# Designing a minibinder against a secreted protein

The target is a secreted protein.

Target sequence: MLGVYKGLAVTLLMAVFCTSAIAEDGISGLAMDEIIGKIYDPSEPVSYEFFREIGLSDFHQVSSSRSLNIAFRSKAFKTRDQYAISFVEFRVPPELDKGVSFMYMELAPGRCYEVSKIKQKFALTPYVLPPNPHAPLADVSKDVFYKTNLGETSVYVKASSKGECLLGLTRSRN

Starting minibinder: MREFTEEELEIIEEATDDVVEFQKDLGKNLDKEYVRAYTKYYFPMKKKEGKSDDDVLYALLRHFML

Computed backbone of the complex, before any changes:
């Protein structure tokens, strides 16, 4: 019994000494405001370096549509101010040196990041999903969507049904 | 109905699979035939606008994710 607890404590200490805090605890060095600010920066290219700057360094390749693009996904993590992120995914064209063309950040259930904080800094235009002639009416989402055009890319916000809490962010080429 | 080449059908199937798998990760279980039908409608329209195959996939991902 006591040996197990000592082993656990030693493991935690060694992890702290040997690696960055992000890799071991799944906690980013950045607060949510800082991460969102980087996602919205029109002068910042979406790249591997961009994801390292927001504190993500442990990605794995997911097995989808390899002839169209290659997708990488982070583990779940928390921001410095304790927002839970289920994952960040980014995608590159098959020629990996062409940079990141698509990213998505999914928030996990938990602390609500208020969309009003994003609206205070950035122009959010309500976004209506393009019509889908094959979609059943019963499946219409109650989520609210916003768009910001950054020139060659745009950021899309998915928010809870009253537009109060951030659910996810996408940035992609237009 | 428009006929697709074998190469076009392969790309459409890959994009459809990608969308379905991504939606599963978001907790949605969309019918694959439904997603395929939309992809067959959407893909050629966007290709005529000069979009690359991966840009069309990203637009599909946004459509089904958002």
């Amino acid at each position: 019994m006591l040996g197990v607890y000592k082993g656990l404590a030693v493991t935690l200490l060694m992890a702290v000494f040997c690696t960055s805090a992000i890799a071991e605890d799944g906690i980013s060095g950045l607060a949510m405001d800082e991460i969102i600010g980087k996602i919205y920066d029109p002068s910042e290219p979406v790249s591997y370096e961009f994801f390292r700057e927001i504190g993500l360094s442990d990605f794995h390749q997911v097995s989808s549509s390899r002839s169209l693009n290659i997708a990488f996904r982070s583990k779940a993590f928390k921001t410095r101010d304790q927002y839970a992120i289920s994952f960040v995914e980014f995608r590159v064209p098959p020629e990996l040196d062409k940079g990141v063309s698509f990213m998505y950040m999914e928030l996990a259930p938990g602390r609500c990041y208020e969309v009003s904080k994003i609206k205070q800094k950035f122009a959010l235009t309500p976004y209506v999903l393009p019509p889908n002639p094959h979609a059943p009416l019963a499946d219409v989402s109650k989520d609210v969507f916003y768009k910001t055009n950054l020139g060659e890319t745009s950021v899309y916000v998915k928010a809870s049904s009253k537009g109060e809490c951030l659910l996810g962010l996408t940035r992609s080429r237009n | 109905m428009r006929e697709f080449t074998e190469e076009e059908l392969e790309i459409i199937e890959e994009a459809t699979d990608d969308v379905v798998e991504f939606q599963k990760d978001l907790g949605k279980n969309l019918d694959k035939e439904y997603v395929r039908a939309y992809t067959k409608y959407y893909f050629p329209m966007k290709k005529k606008e000069g979009k690359s195959d991966d840009d069309v996939l990203y637009a599909l991902l946004r459509h089904f994710m958002l």

Every structure and outcome here comes from computational prediction, not from measured binding.

## Trial 1: A15I/L66Q

Q: Is the A15I/L66Q variant predicted to bind the target more strongly?

A: Yes, it appears to bind more strongly. In the binder's first helix, Ala15 hardly reaches target Leu68, while the larger isoleucine packs against it. At the binder's tail, Gln66 keeps leucine's contacts with target Leu129 and Phe145 and adds Ser141. Either mutation could be responsible. Both enter the template, the best design so far, on which each trial builds.

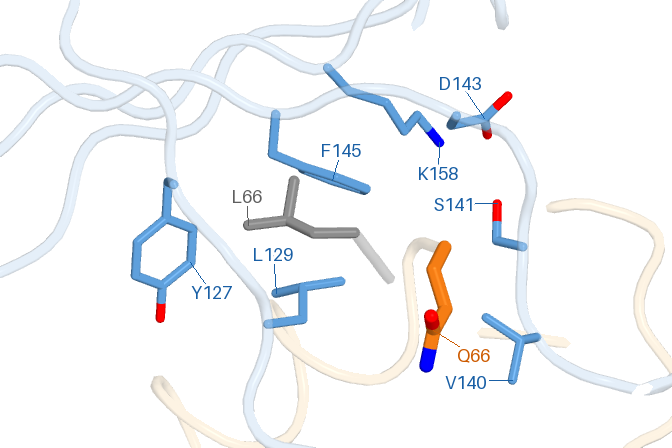
L66Q near target Leu129, Ser141 and Phe145, with the old side chain gray, the new one orange and target residues blue. These views use one predicted model apiece and draw its polar contacts as dashes; the text counts only contacts that most of the models share.

## Trial 2: D18A/L26Y

Q: What's D18A/L26Y likely to do to binding?

A: Likely diminish it sharply, and no reliable complex emerges. In the template's first helix, Asp18 forms a salt bridge with target Arg91 and hydrogen-bonds to the Ser65 backbone. Alanine's side chain can do neither. Binder Leu26 rests against target Phe87 and Glu106, where tyrosine may be too bulky.

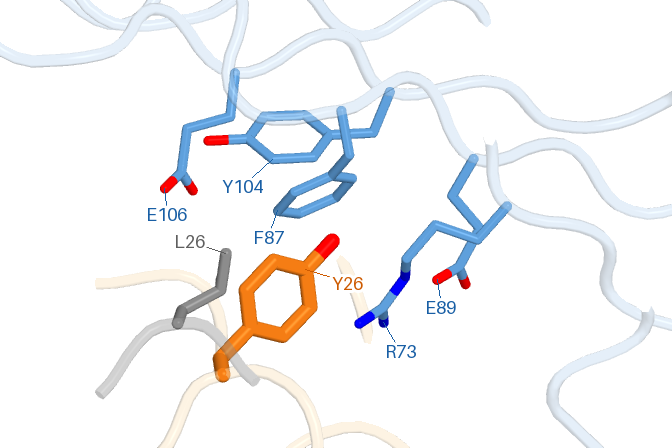
L26Y beside target Phe87, Tyr104 and Glu106.

## Trial 3: L26D/Y34D/Q66Y

Q: Can L26D/Y34D/Q66Y be regarded as beneficial for predicted engagement of the target?

A: No, it is highly detrimental. Binder Asp26 gives up packing on target Phe87 and Glu106 for a salt bridge with Arg73. In the second helix, Asp34 keeps tyrosine's hydrogen bond to target Asn132 but loses its packing along that loop. Binder Tyr66 gains contacts with target Tyr104, Lys158 and Thr170, which apparently cannot compensate.

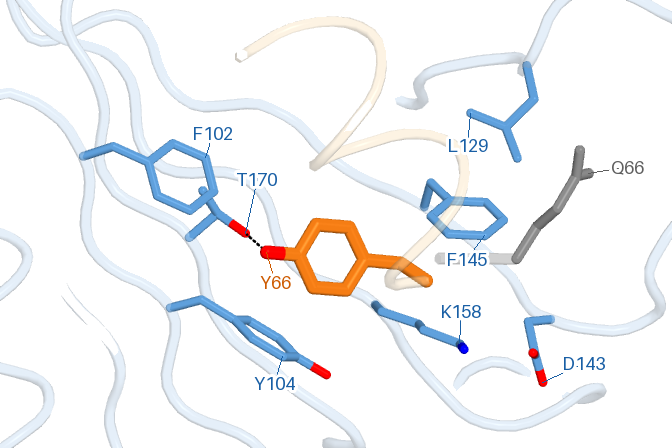
Q66Y among target Tyr104, Phe145, Lys158 and Thr170.

## Trial 4: L26E/Y38I/D55A

Q: Is L26E/Y38I/D55A predicted to bind more strongly?

A: No, it appears to bind far more weakly, with no dependable docking. Binder Glu26 would put a negative charge near target Glu106. Ile38 removes the binder ring lying along target Pro131, Asn132 and Pro133, and Ala55, in the third helix, cannot keep aspartate's salt bridge to target Arg173. Any of these could matter.

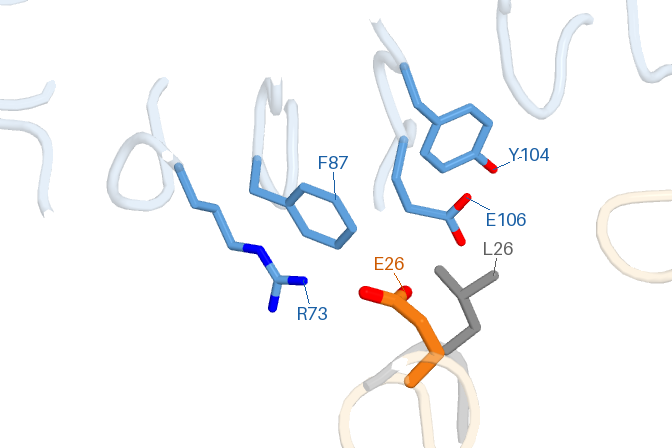
L26E, overlaid on the template's pose, near target Phe87 and Glu106.

## Trial 5: H63R/M65F/Q66N

Q: What's H63R/M65F/Q66N likely to do to binding?

A: Likely diminish it. Late in the binder's third helix, Arg63 replaces a peripheral histidine and pairs with target Asp139. Phe65 keeps methionine's contact with target Tyr104 and extends to Phe145 and Thr170. However, the shorter Asn66 loses glutamine's packing, and binder Tyr34 slips off target Asn132 and His134. Those losses may outweigh the gains.

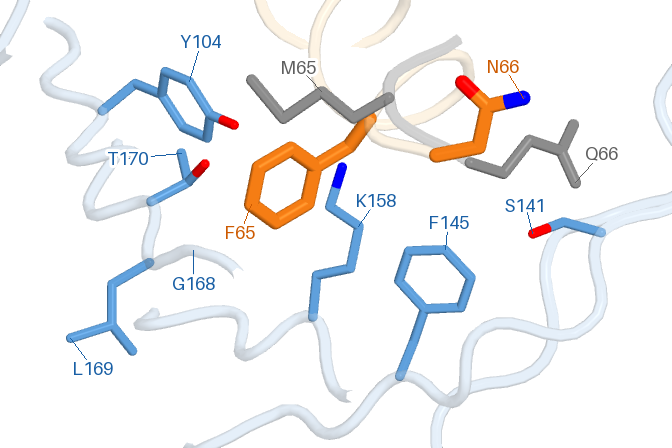
M65F and Q66N near target Tyr104, Ser141, Phe145 and Thr170.

## Trial 6: Y34F/Y58E/H63W

Q: Can Y34F/Y58E/H63W be regarded as beneficial in the model?

A: No, it is detrimental. Without a hydroxyl, binder Phe34 loses the hydrogen bond to target Asn132 and shifts toward Pro136. In the third helix, Glu58 trades tyrosine's packing on target Arg91 for hydrogen bonds to Asn69 and Ser101, while Trp63 gains target Tyr127. Binder Asp18 also loses its hold on target Ser65. The contacts single out no culprit.

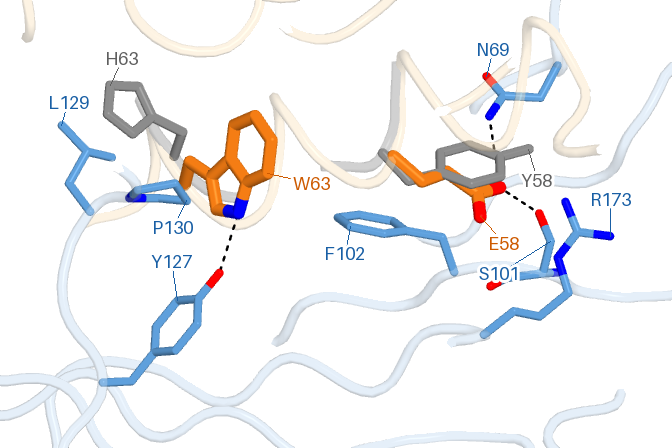
Y58E and H63W with target Asn69, Ser101, Tyr127 and Leu129.

## Trial 7: E21K/L26I/Y41W

Q: Is E21K/L26I/Y41W predicted to bind more strongly?

A: Yes, it appears to. Binder Glu21 has no stable partner, whereas lysine packs on target Ser63, though it sits near the like-charged Arg73. Ile26 preserves leucine's contacts with target Phe87 and Glu106. In the second helix, the broader Trp41 covers target Asn132 as well as Pro133. Added packing plausibly helps, but no mutation is tested alone. All three join the template.

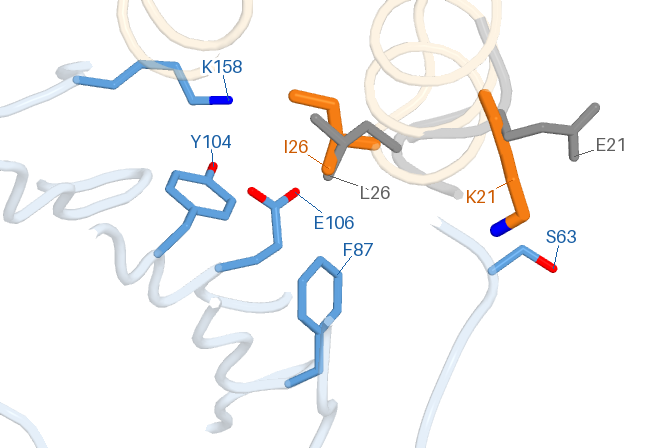
L26I and E21K near target Ser63, Phe87 and Glu106.

## Trial 8: Y34E/K51V/D53E

Q: What's Y34E/K51V/D53E likely to do to binding?

A: Likely diminish it greatly; the model finds no convincing complex. In the template, Tyr34 leans on target Ala135, Lys51 in a loop only grazes target Asn174, and Asp53 touches target Leu68. Swapping an aromatic ring for a charge at binder position 34 is one plausible cause, echoing the aspartate tried there.

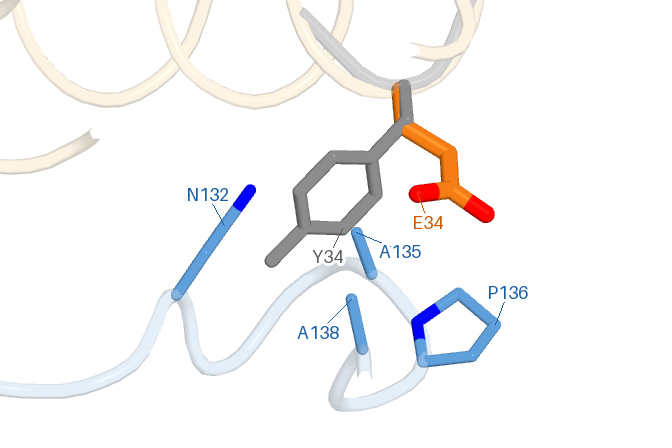
Y34E, overlaid on the template's pose, beside target Asn132, Ala135 and Pro136.

## Trial 9: D18E/D54E

Q: Can D18E/D54E be regarded as beneficial for predicted binding?

A: No, it is detrimental. Both acids keep their charge but grow longer. Binder Glu18 retains the salt bridge to target Arg91 while losing the hydrogen bonds to Ser65. In the third helix, Glu54 still touches target Leu68 but no longer pairs with Arg173. Reach seems to matter alongside charge.

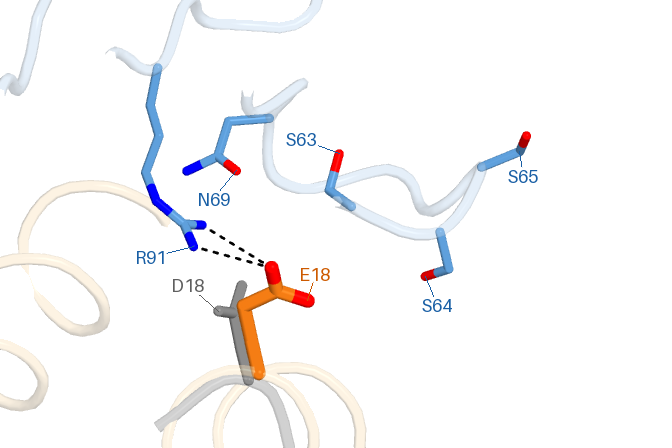
D18E near target Ser64, Ser65 and Arg91.

## Trial 10: D18I/D25E/L57A

Q: Is D18I/D25E/L57A predicted to bind more strongly?

A: No, it appears much weaker and cannot be placed with confidence. Binder Ile18 has no charge to offer target Arg91, and Ala57 shrinks the third-helix leucine that packs on target Leu68. Glu25 lengthens the binder acid that pairs with target Arg73. The first two look more disruptive, though that is an inference.

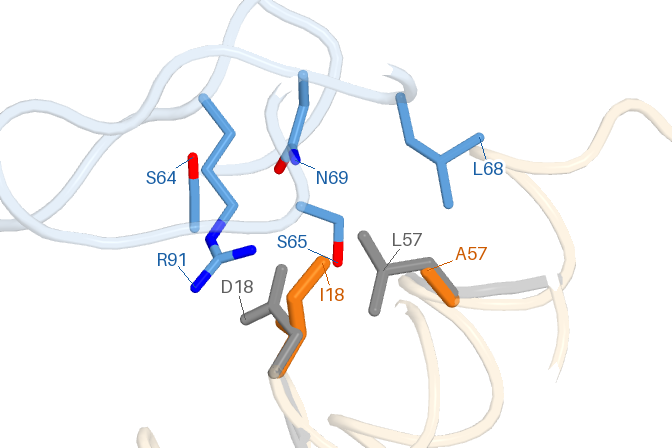
D18I and L57A, overlaid on the template's pose, near target Ser65, Leu68 and Arg91.

## Trial 11: E14L/D18G

Q: What's E14L/D18G likely to do to binding?

A: Likely diminish it severely, again leaving no trustworthy pose. Binder Glu14 hydrogen-bonds to target Ser67, which leucine's side chain cannot do. Gly18 removes the acid that engages target Ser65 and Arg91, and glycine may also loosen the binder's helix.

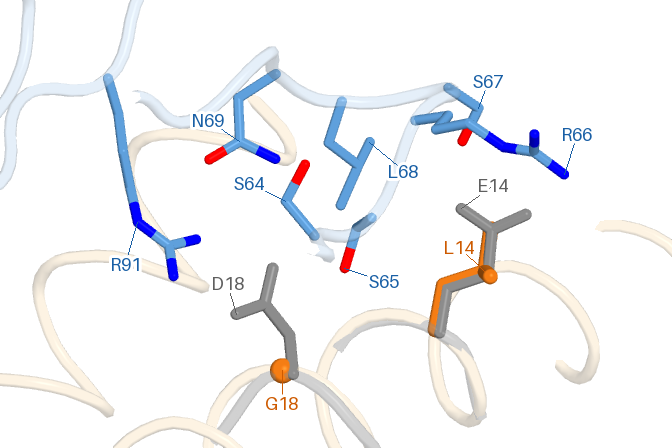
D18G and E14L, overlaid on the template's pose, beside target Ser65, Ser67 and Arg91.

## Trial 12: D18S/Q66M

Q: Can D18S/Q66M be regarded as beneficial for modelled engagement?

A: No, it is detrimental. Binder Ser18 is polar but short and neutral, and it loses the links to target Ser65 and Arg91. Met66 keeps glutamine's contact with target Phe145 and adds Tyr127 and Tyr156. That extra hydrophobic packing apparently does not make up for the missing acid.

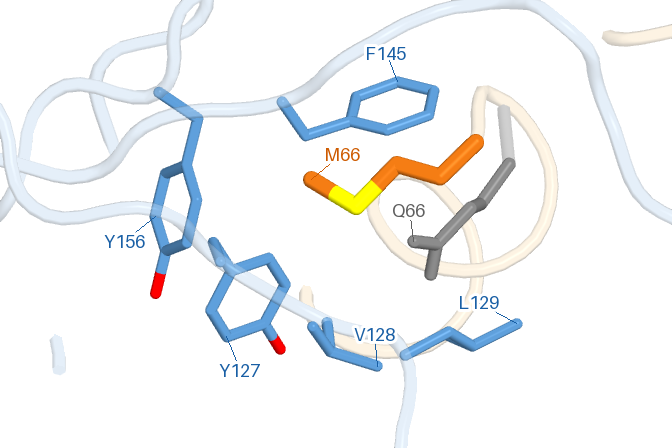
Q66M among target Tyr127, Phe145 and Tyr156.

## Trial 13: I15L/L57E

Q: Is I15L/L57E predicted to bind more strongly?

A: No, it appears to bind far more weakly. Binder Leu15 packs on target Leu68, as isoleucine does. Glu57 also keeps touching Leu68 and adds a hydrogen bond to target Asn69 and a salt bridge to Arg91. These apparent gains do not explain the drop. Burying a charge in leucine's place may cost more than the new bonds return.

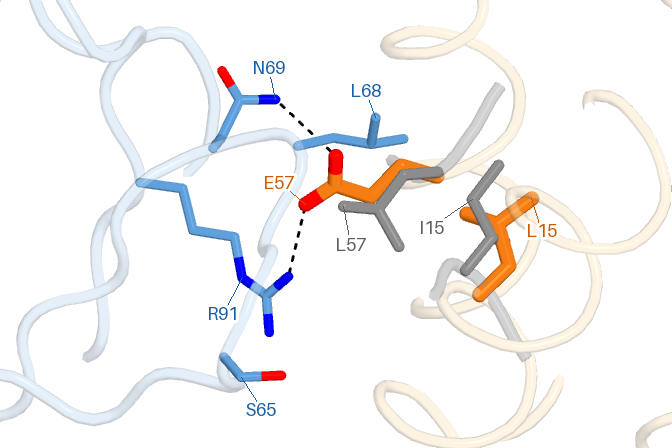
L57E and I15L around target Leu68, Asn69 and Arg91.

## Trial 14: D53N/Y58N

Q: What's D53N/Y58N likely to do to binding?

A: Likely enhance it. Binder Asn53 exchanges aspartate's contact with target Leu68 for a hydrogen bond to the Ser67 backbone. Asn58 gives up tyrosine's packing on target Arg91, stays against Phe102, and hydrogen-bonds to Asn69 and Ser101. Binder Asp54 now also bonds to target Asn69. Glu58 made similar bonds in a weaker variant, so small, neutral amides may suit this patch better. Both mutations enter the template.

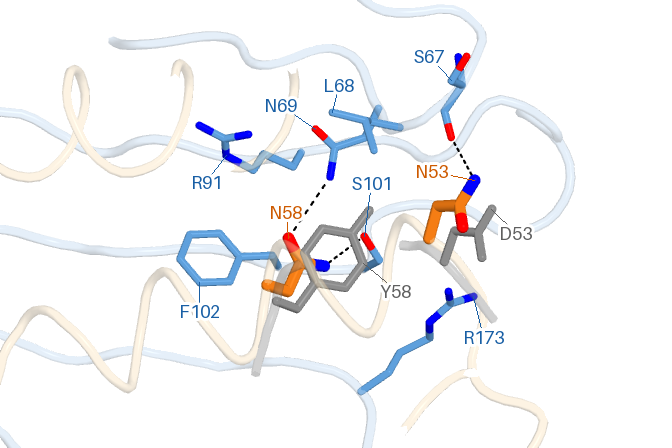
Y58N and D53N near target Ser67, Asn69, Ser101 and Phe102.

## Trial 15: D18E/D54S/R62I

Q: Can D18E/D54S/R62I be regarded as beneficial for predicted binding?

A: No, it is roughly inconsequential, and the template stands. Binder Glu18 keeps the salt bridge to target Arg91, and Ser54 still hydrogen-bonds to target Asn69. In the third helix, Ile62 loses arginine's bond to target Ser172 but keeps Tyr156 and Thr170 and adds Phe102. Each change may be tolerated, or gains and losses may cancel.

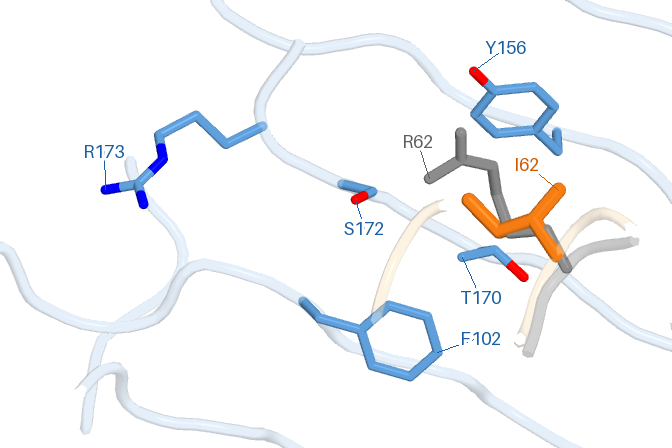
R62I beside target Phe102, Tyr156, Thr170 and Ser172.

## Trial 16: L57Q/M65F

Q: Is L57Q/M65F predicted to bind more strongly?

A: No, it appears far weaker. Binder Gln57 still touches target Leu68 and now hydrogen-bonds to Asn69, while binder Asp54 loses its side-chain bond to that residue. Phe65 adds target Thr170 to methionine's contacts with Tyr104 and Phe145. A polar residue at binder position 57 is again suspect, but Phe65 has also appeared in a weaker variant before.

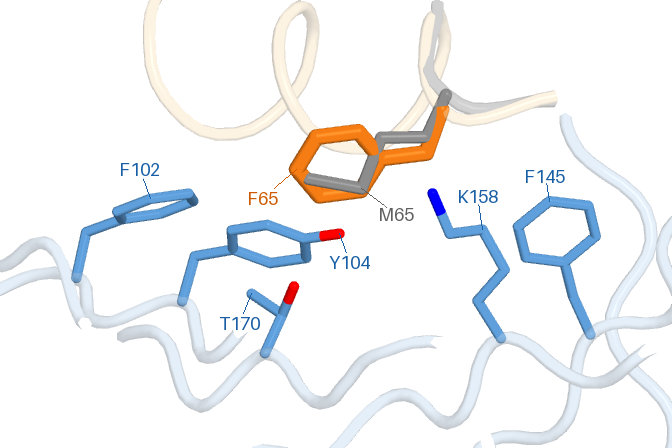
M65F among target Tyr104, Phe145 and Thr170.

## The best design

The trial 14 design, carrying A15I/E21K/L26I/Y41W/D53N/Y58N/L66Q, is predicted to bind far better than the starting minibinder, with a confidently modelled interface.

Final sequence: MREFTEEELEIIEEITDDVVKFQKDIGKNLDKEYVRAYTKWYFPMKKKEGKSNDDVLNALLRHFMQ

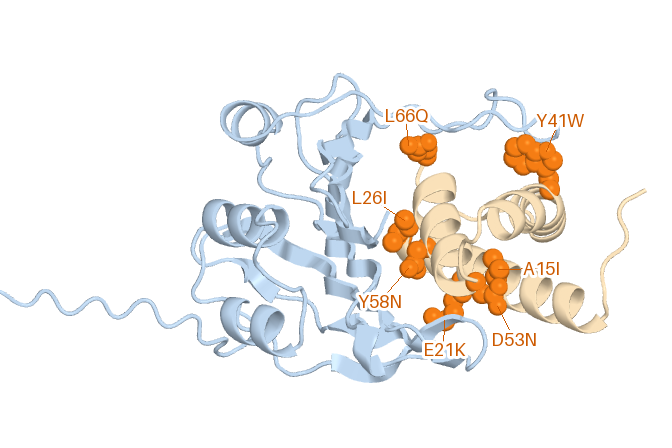
The final complex, with the target pale blue, the binder pale orange and side chains that differ from the start as orange spheres.

## What this target wants from a binder

Because every trial combines mutations, these preferences are inferred from recurring patterns.

The predictions favor aliphatic side chains at binder positions 15 and 57 against target Leu68, and leucine or isoleucine at 26 against target Phe87. Binder Phe22, Leu61 and Met65 cover the strands bearing target Phe102 and Tyr104, while aromatic rings at binder positions 34, 38 and 41 line the target loop from Asn132 to Ala135.

Among polar contacts, they favor an acid at binder position 18 for target Arg91, with aspartate the safer choice, and the best design keeps Asp25 paired with target Arg73. Small polar residues at binder positions 53, 54 and 58 suit target Ser67, Asn69 and Ser101, and glutamine serves at 66, beside target Phe145.

The predictions disfavor removing the charge at binder position 18, acids at 26 or 34, tyrosine at 26, phenylalanine at 65, and small or polar replacements for Leu57. Extra contacts alone are a poor guide, since several variants gain them and are still predicted to bind more weakly.